# Tuning a nanobody against a Nostocales excisionase

The target is excisionase from Nostocales: MDVKGKEVFMSFTFCNKHVLAQRLGYSPHTLKAIRQRGDWLEGIHYIRPNGNSRVIRYNLDLCLNWFANQNNPNAHHKEIERYLMSLEGEKRRKSR

The starting nanobody, numbered sequentially along its chain, is: QVQLQESGGGLVQPGGSLRLSCAASGFTSSVKLMSWVRQAPGEGREWVSSIYIKSGSTYYADSVKGRFTIARDNVKNTLYLLMDSLKSDDTAVYYCARVDLDGGRVTLSWGQGTQVTVSS

Structure prediction before any mutation:
């Protein structure tokens, strides 16, 4: 049996701006510019947690996938839908 | 509250065409994207196509590219999926899905689905 089956609980990882900026080789200011020009969508590539519009958490996996797939946008949008479907799977699963 | 209702499914022969519709009520400016997702018997849900509301950009799964067309009527708040050259592998329940951002929360809403059967 391939025992990495427990790693199938791999969910998308969120991080702060400093972690994402370092992973991409950008400044945190550059992350803001990417959001403002519309390349990243709120609710998908990043969120503003409840009650604090100054705090942004980035979907690390989607932002890395976006960076790697700038020349193949359908591949990135397939990954976006994989993320959205993971949210539906989590909602259906009652156990925690 | 968002309500989504699909229609236009049915029985069709291979090579045939169908147009699915998804009527939405309570549409708001919080909508980020709309999608078609399908589920064949005994399988998980499979993404088919998406349209991004702000840009109008469209995207397709490789399995349907060139055969299916997603479109949205902004005035009627209706999402369409035009399906051509249908194959038996396209047999599934087709769901309309909507992603909203509401108060910093991502909300995924689904319709009840419409059955498409492609029978040889």
């Amino acid at each position: 049996m391939d025992v990495k089956g427990k790693e199938v609980f791999m969910s998308f990882t969120f991080c702060n701006k400093h972690v994402l900026a370092q992973r991409l080789g950008y400044s945190p200011h550059t992350l803001k510019a990417i959001r403002q020009r519309g390349d990243w969508l709120e609710g998908i590539h990043y969120i503003r947690p409840n009650g604090n519009s100054r705090v942004i958490r980035y979907n690390l996996d989607l932002c890395l996938n976006w960076f790697a797939n700038q020349n193949n946008p359908n591949a990135h949008h397939k990954e976006i839908e994989r993320y959205l479907m993971s949210l539906e799977g989590e909602k259906r699963r009652k156990s925690r | 509250q968002v309500q989504l209702q699909e229609s236009g499914g049915g029985l069709v022969q291979p090579g045939g065409s169908l147009r699915l519709s998804c009527a939405a009520s309570g549409f708001t400016s919080s909508v980020k994207l709309m999608s078609w997702v399908r589920q064949a018997p005994g399988e998980g849900r499979e993404w088919v196509s998406s349209i991004y509301i702000k840009s109008g950009s469209t995207y397709y799964a490789d399995s349907v590219k060139g055969r299916f067309t997603i479109a949205r009527d902004n005035v009627k708040n209706t999402l369409y999926l035009l399906m051509d050259s249908l194959k038996s592998d396209d047999t599934a329940v087709y769901y309309c899905a909507r992603v909203d951002l509401d108060g910093g929360r991502v909300t995924l809403s689904w319709g009840q689905g419409t059955q498409v059967t492609v029978s040889s």

All structures and outcomes here are computed, and none has been tested by experiment.

## CDR3 and the CDR2 face at target His77

The first mutant combines L101N and G104S in CDR3, where Leu101 rests on target Glu42 and Gly43 and Gly104 has no stable partner. Carrying both, the binder forms a predicted interaction weaker than that of the starting design, which remains the incumbent, the best so far. The mutant cannot be placed reliably, but polar asparagine may replace leucine's packing poorly.

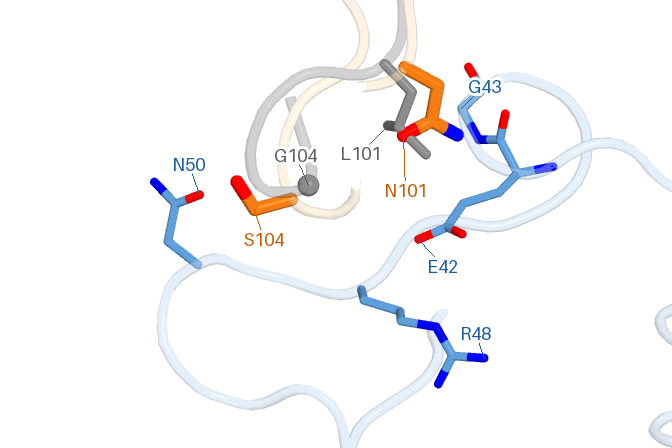
L101N and G104S are overlaid on the earlier pose, with old side chains gray, new ones orange and target Glu42, Gly43, Arg48 and Asn50 blue. The close-ups each come from a single predicted structure, whose polar contacts are dashed; the text follows the consensus of the predictions, so the two can differ.

Y59F removes the hydroxyl from CDR2's Tyr59, which lies against target Pro73 and His77, while G104Y replaces the unengaged glycine. With these, the binder likely ranks far above the incumbent, and both are kept. Phe59 retains its partners and Tyr104 reaches target Asn50, so added contact surface is a plausible reason.

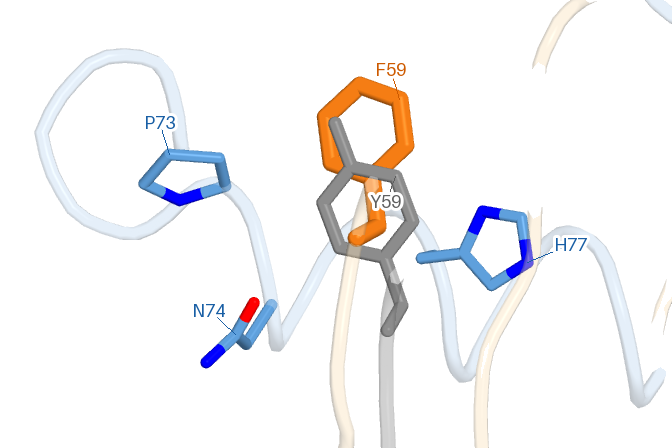
Y59F is shown with target Pro73, Asn74 and His77.

F59Y restores the hydroxyl beside target Pro73 and His77, and G103A alters a glycine that grazes target Gly51. The pair pushes predicted binding sharply downward. No reliable complex emerges; the loop may need glycine's flexibility, but the two effects are not separated.

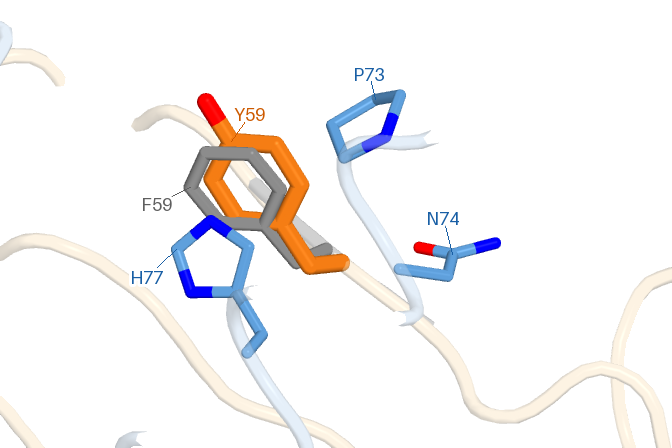
F59Y appears beside target Pro73, Asn74 and His77.

S50Y replaces a CDR2 serine hydrogen-bonded to target His77, and F59V removes the ring lying on that histidine and Pro73. Predicted binding seems far weaker than for the incumbent. The binding mode is uncertain, though crowding at 50 and lost surface at 59 could each contribute.

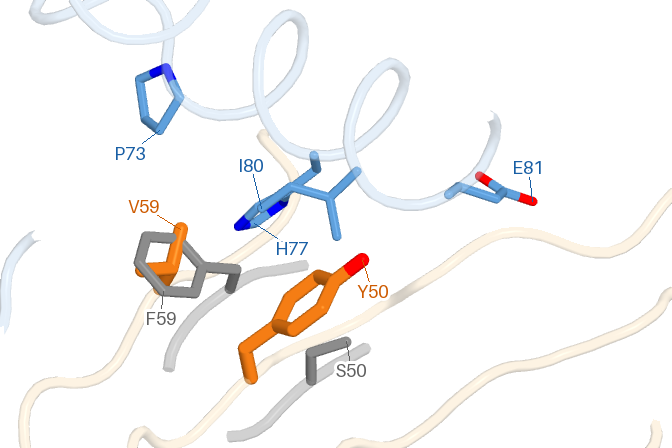
S50Y and F59V are drawn with target Pro73, His77, Ile80 and Glu81.

Y52F changes a CDR2 ring against target Leu41 and His77, and L108Y a CDR3 leucine on target Leu84. Together they are predicted to reduce affinity. Phe52 keeps its partners, while Tyr108 meets target Leu84, Met85 and Glu88 and hydrogen-bonds to Glu81. These richer contacts do not explain the decline.

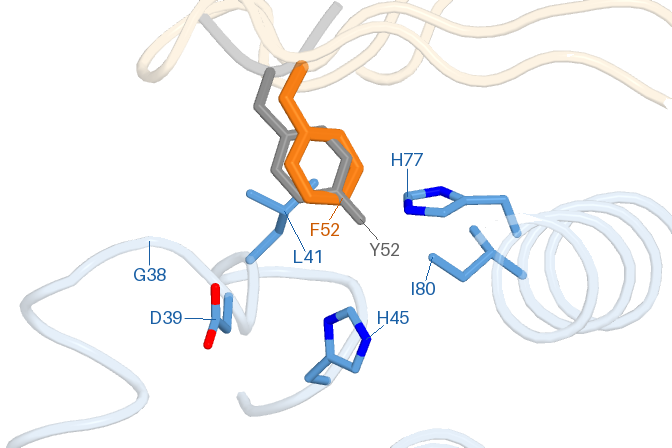
Y52F sits among target residues including Leu41, His45 and His77.

## The CDR3 edge near target Lys91

D102I and R105E change CDR3 residues that lack lasting target contacts. Against the incumbent, the prediction is stronger binding, and both carry forward. Ile102 stays free, Glu105 brushes target Lys91, and Tyr104 gains contact with target Gly51. Swapping a positive charge for a negative one near lysine may help.

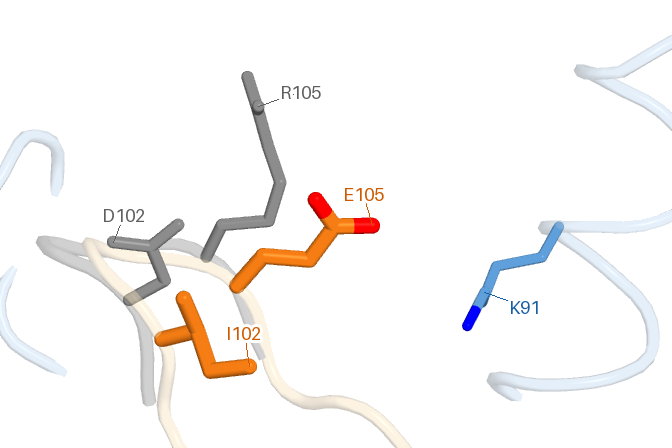
R105E and D102I are shown with target Lys91.

E105R and T107L each replace a residue in light contact with target Lys91. Carrying them, the binder forms a modelled interaction about as strong as that of the incumbent, which stays. Neither new residue holds a contact, which cautions against crediting Glu105 alone for the previous gain.

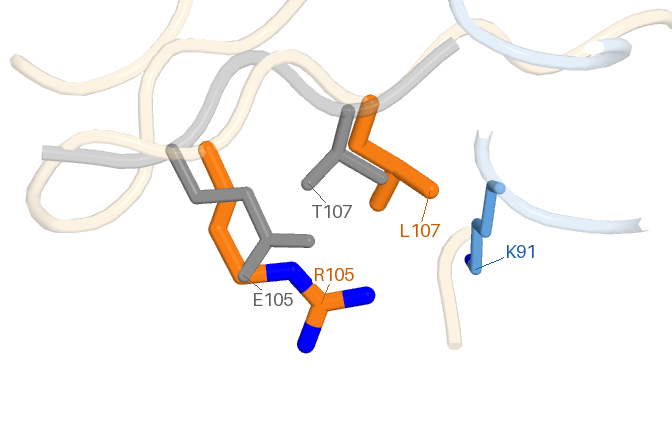
E105R and T107L appear with target Lys91.

## The surface around target Leu41 to Ile44

V106L lengthens a CDR3 valine touching target Gly43 and Leu87, alongside F59Y at target Pro73 and His77. The binder likely ranks far below the incumbent. Tyr59 keeps its partners, but Leu106 trades target Leu87 for Ile44, which binder Leu33 and Val99 no longer reach. The longer side chain may displace its neighbors.

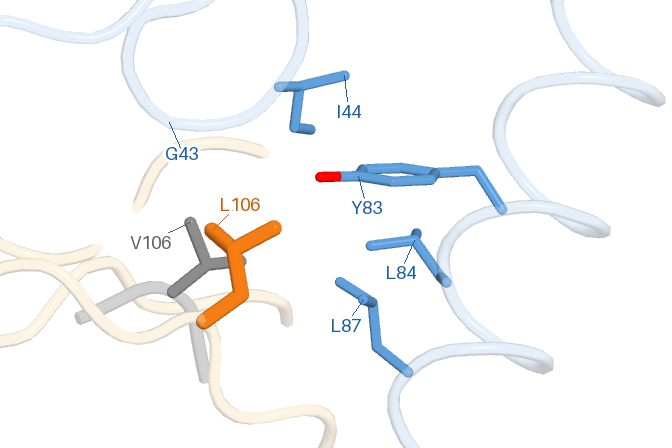
V106L is drawn with target Gly43, Ile44, Tyr83, Leu84 and Leu87.

L33F enlarges a CDR1 leucine on target Leu41 and Ile44. Y104M removes a tyrosine that lies against target Asn50 and Gly51 and hydrogen-bonds to the Asn50 backbone. Together they push computed binding steeply downward. Phe33 leaves Ile44, touching target Leu41, His77, Ile80 and Leu84, while Met104 meets Pro49 and Asn50 without the hydrogen bond. Either rearrangement could be costly.

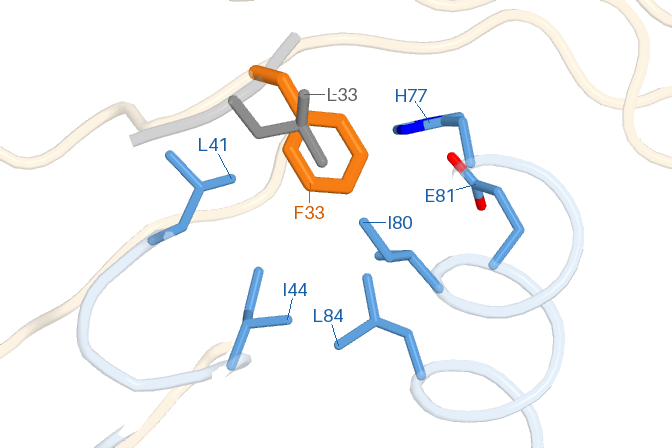
L33F is shown amid target residues including Leu41, Ile44, His77 and Leu84.

F59S replaces the ring on target Pro73 and His77, and V106E the valine on target Gly43 and Leu87. Expected binding strength is far lower than for the incumbent. No dependable structure results, perhaps because two nonpolar contacts turn polar and burying a charge is expensive.

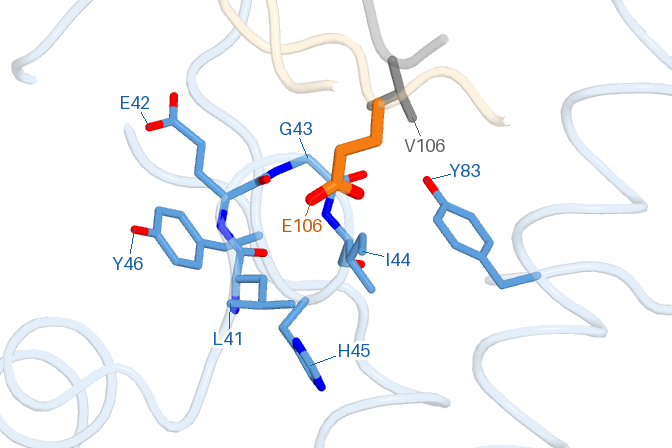
V106E is overlaid on the earlier pose near target Glu42, Gly43, Ile44 and Tyr83.

Y104F strips the hydroxyl from the ring at target Asn50 and Gly51, while V106Y enlarges the valine at target Gly43 and Leu87. This is predicted to be a strongly affinity-reducing change. The mutant's placement is unresolved, but a third poor result involving Val106 suggests a site suited to a compact side chain.

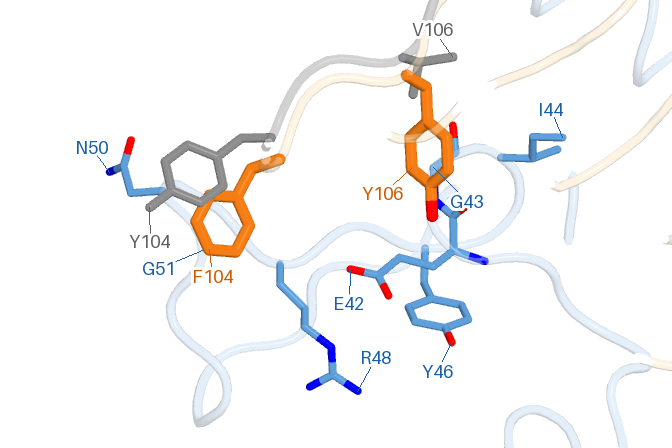
V106Y and Y104F are overlaid on the earlier pose near target Gly43, Ile44, Asn50 and Gly51.

Y52L removes a tyrosine that contacts target Leu41 and hydrogen-bonds to His77, and L101N replaces the leucine on target Glu42. Versus the incumbent, modelled binding is much weaker. Leu52 retains only Leu41, Asn101 merely skims Glu42 and Gly43, and binder Leu33 loses both partners. Thinner packing is the likely cause.

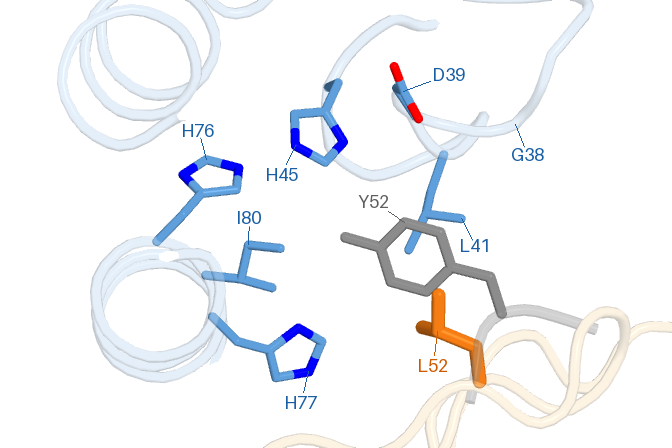
Y52L appears with target residues including Leu41, His45 and His77.

L101S and L108A shrink the leucines on target Glu42 and Leu84, respectively. Carrying both, the binder forms a far weaker predicted interaction than the incumbent. The small residues keep those partners, but the binder shifts, taking Tyr104 off target Gly51. It may be moving to make up for lost bulk.

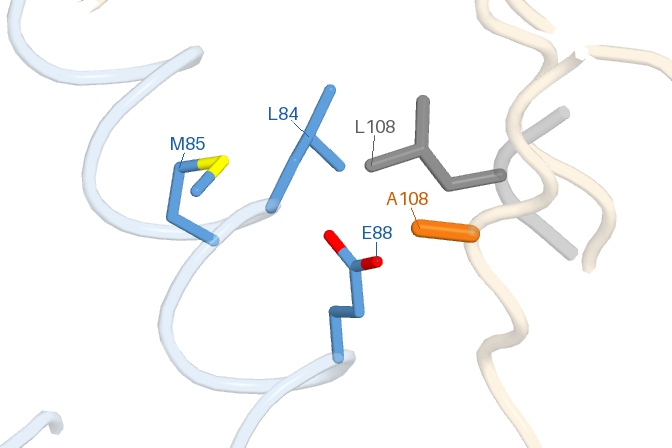
L108A is shown with target Leu84, Met85 and Glu88.

K32L changes a CDR1 lysine that grazes target Leu41 and Glu42, and L101R the leucine on Glu42. With these, the binder likely ranks far below the incumbent. Arg101 forms a salt bridge with Glu42 and Leu32 reaches target Ile44, but binder Leu33 loses Leu41 and Ile44, and Val99 also loses Ile44. The new charge pair apparently cannot repay the disturbed packing.

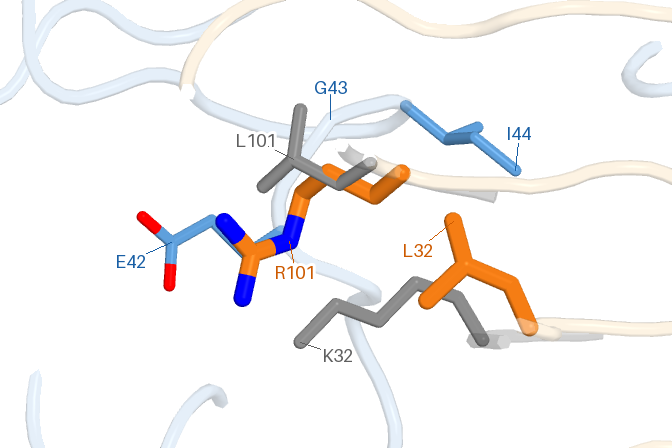
L101R and K32L are drawn with target Glu42, Gly43 and Ile44.

## CDR2, CDR1 and the CDR3 tip

S50N and S55D alter CDR2 serines that lightly touch the target, the former at His77 and the latter at Arg37 and Gly38. They push predicted binding sharply downward. Asn50 remains marginal, Asp55 holds no contact, and binder Leu33 and Val99 lose target Leu41 and Ile44, respectively. Those losses may outweigh gains that include a salt bridge from binder Arg45 to target Glu88.

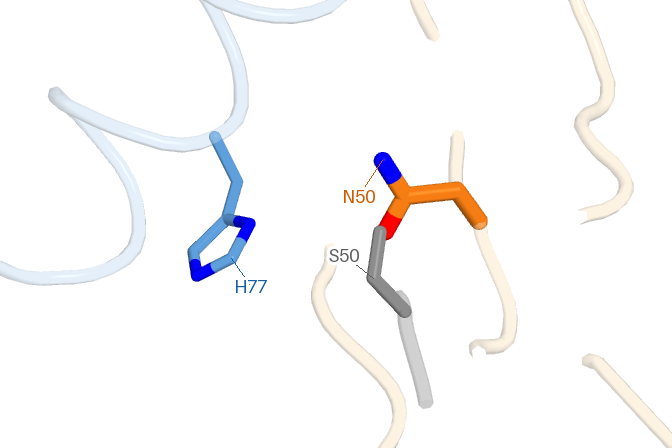
S50N appears beside target His77.

L33M replaces the leucine on target Leu41 and Ile44, and F59Y the phenylalanine on target Pro73 and His77. Predicted binding seems stronger than for the incumbent, so both are adopted. Met33 touches only Leu41 and Tyr59 keeps the same partners, so the contacts leave the gain unexplained. Tyrosine is evidently acceptable at 59, hinting that the earlier F59Y mutants suffered from their companion mutations.

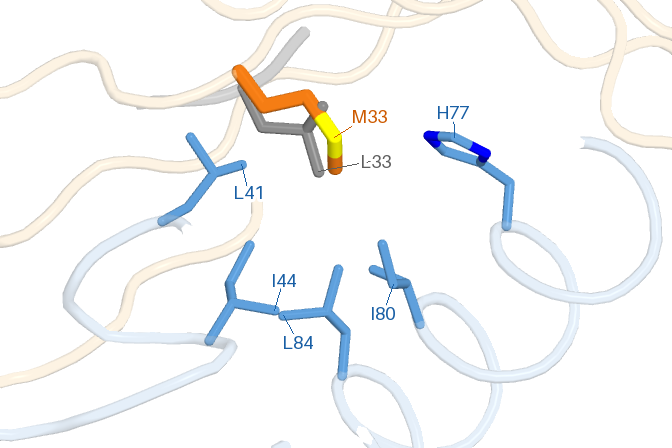
L33M is shown with target Leu41, Ile44, His77, Ile80 and Leu84.

V31D changes a CDR1 valine without a stable partner, and Y104G removes the ring on target Gly51. The pair is computed to reduce affinity greatly. Asp31 stays unengaged, Gly104 hardly reaches Gly51, and the binder loses Trp47's contact with target Pro73 and Glu105's salt bridge to target Lys91. Tyr104 may brace the loop, though a cost from Asp31 cannot be excluded.

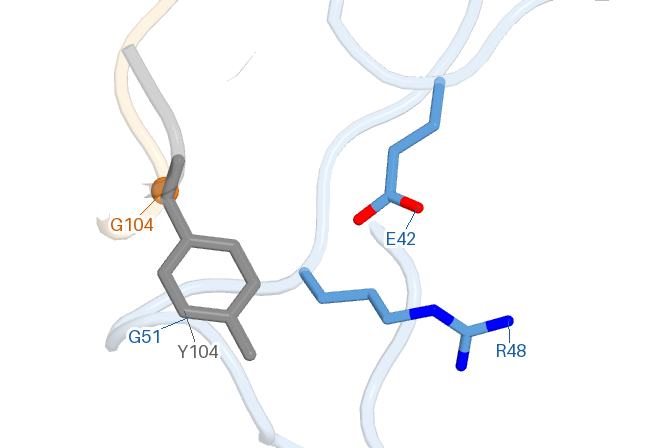
Y104G is drawn with target Glu42, Arg48 and Gly51.

## The whole interface

The best design carries L33M, D102I, G104Y and R105E, with position 59 back to tyrosine, and is predicted to bind far better than the start: QVQLQESGGGLVQPGGSLRLSCAASGFTSSVKMMSWVRQAPGEGREWVSSIYIKSGSTYYADSVKGRFTIARDNVKNTLYLLMDSLKSDDTAVYYCARVDLIGYEVTLSWGQGTQVTVSS

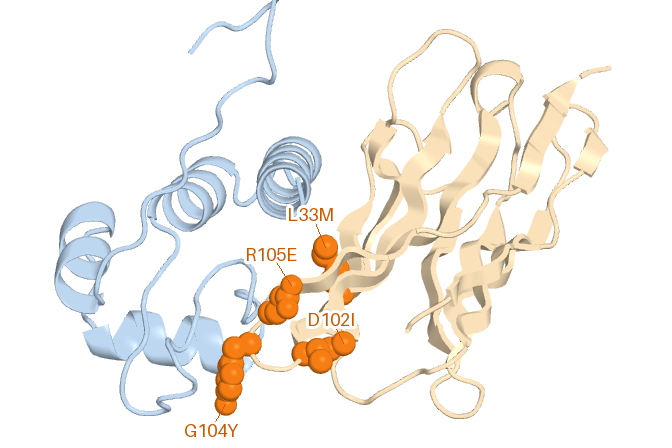
The final complex shows the target in pale blue and the binder in pale orange, with side chains that differ from the start as orange spheres.

Because the mutations come in pairs, preferences at single positions remain inferences. The predictions favor a nonpolar center on the binder: methionine at 33 against target Leu41, Val99 against Ile44 and Leu84, Leu101 over Glu42 and Gly43, compact Val106 against Gly43 and Leu87, and Leu108 on Leu84 and Glu88.

Around target Pro73 and His77, they favor the binder's aromatic rings: framework Trp47, hydrogen-bonding Tyr52, and tyrosine or phenylalanine at 59. In CDR3 they favor Tyr104 beside target Gly51, with Gly103 retained and perhaps glutamate at 105 facing target Lys91.

They disfavor larger or charged residues at 106, polar ones at 101, replacing Ser50 with something bulkier, and losing the rings at 52, 59 or 104. Nor do they reward a new salt bridge gained at the expense of packing around target Leu41 and Ile44.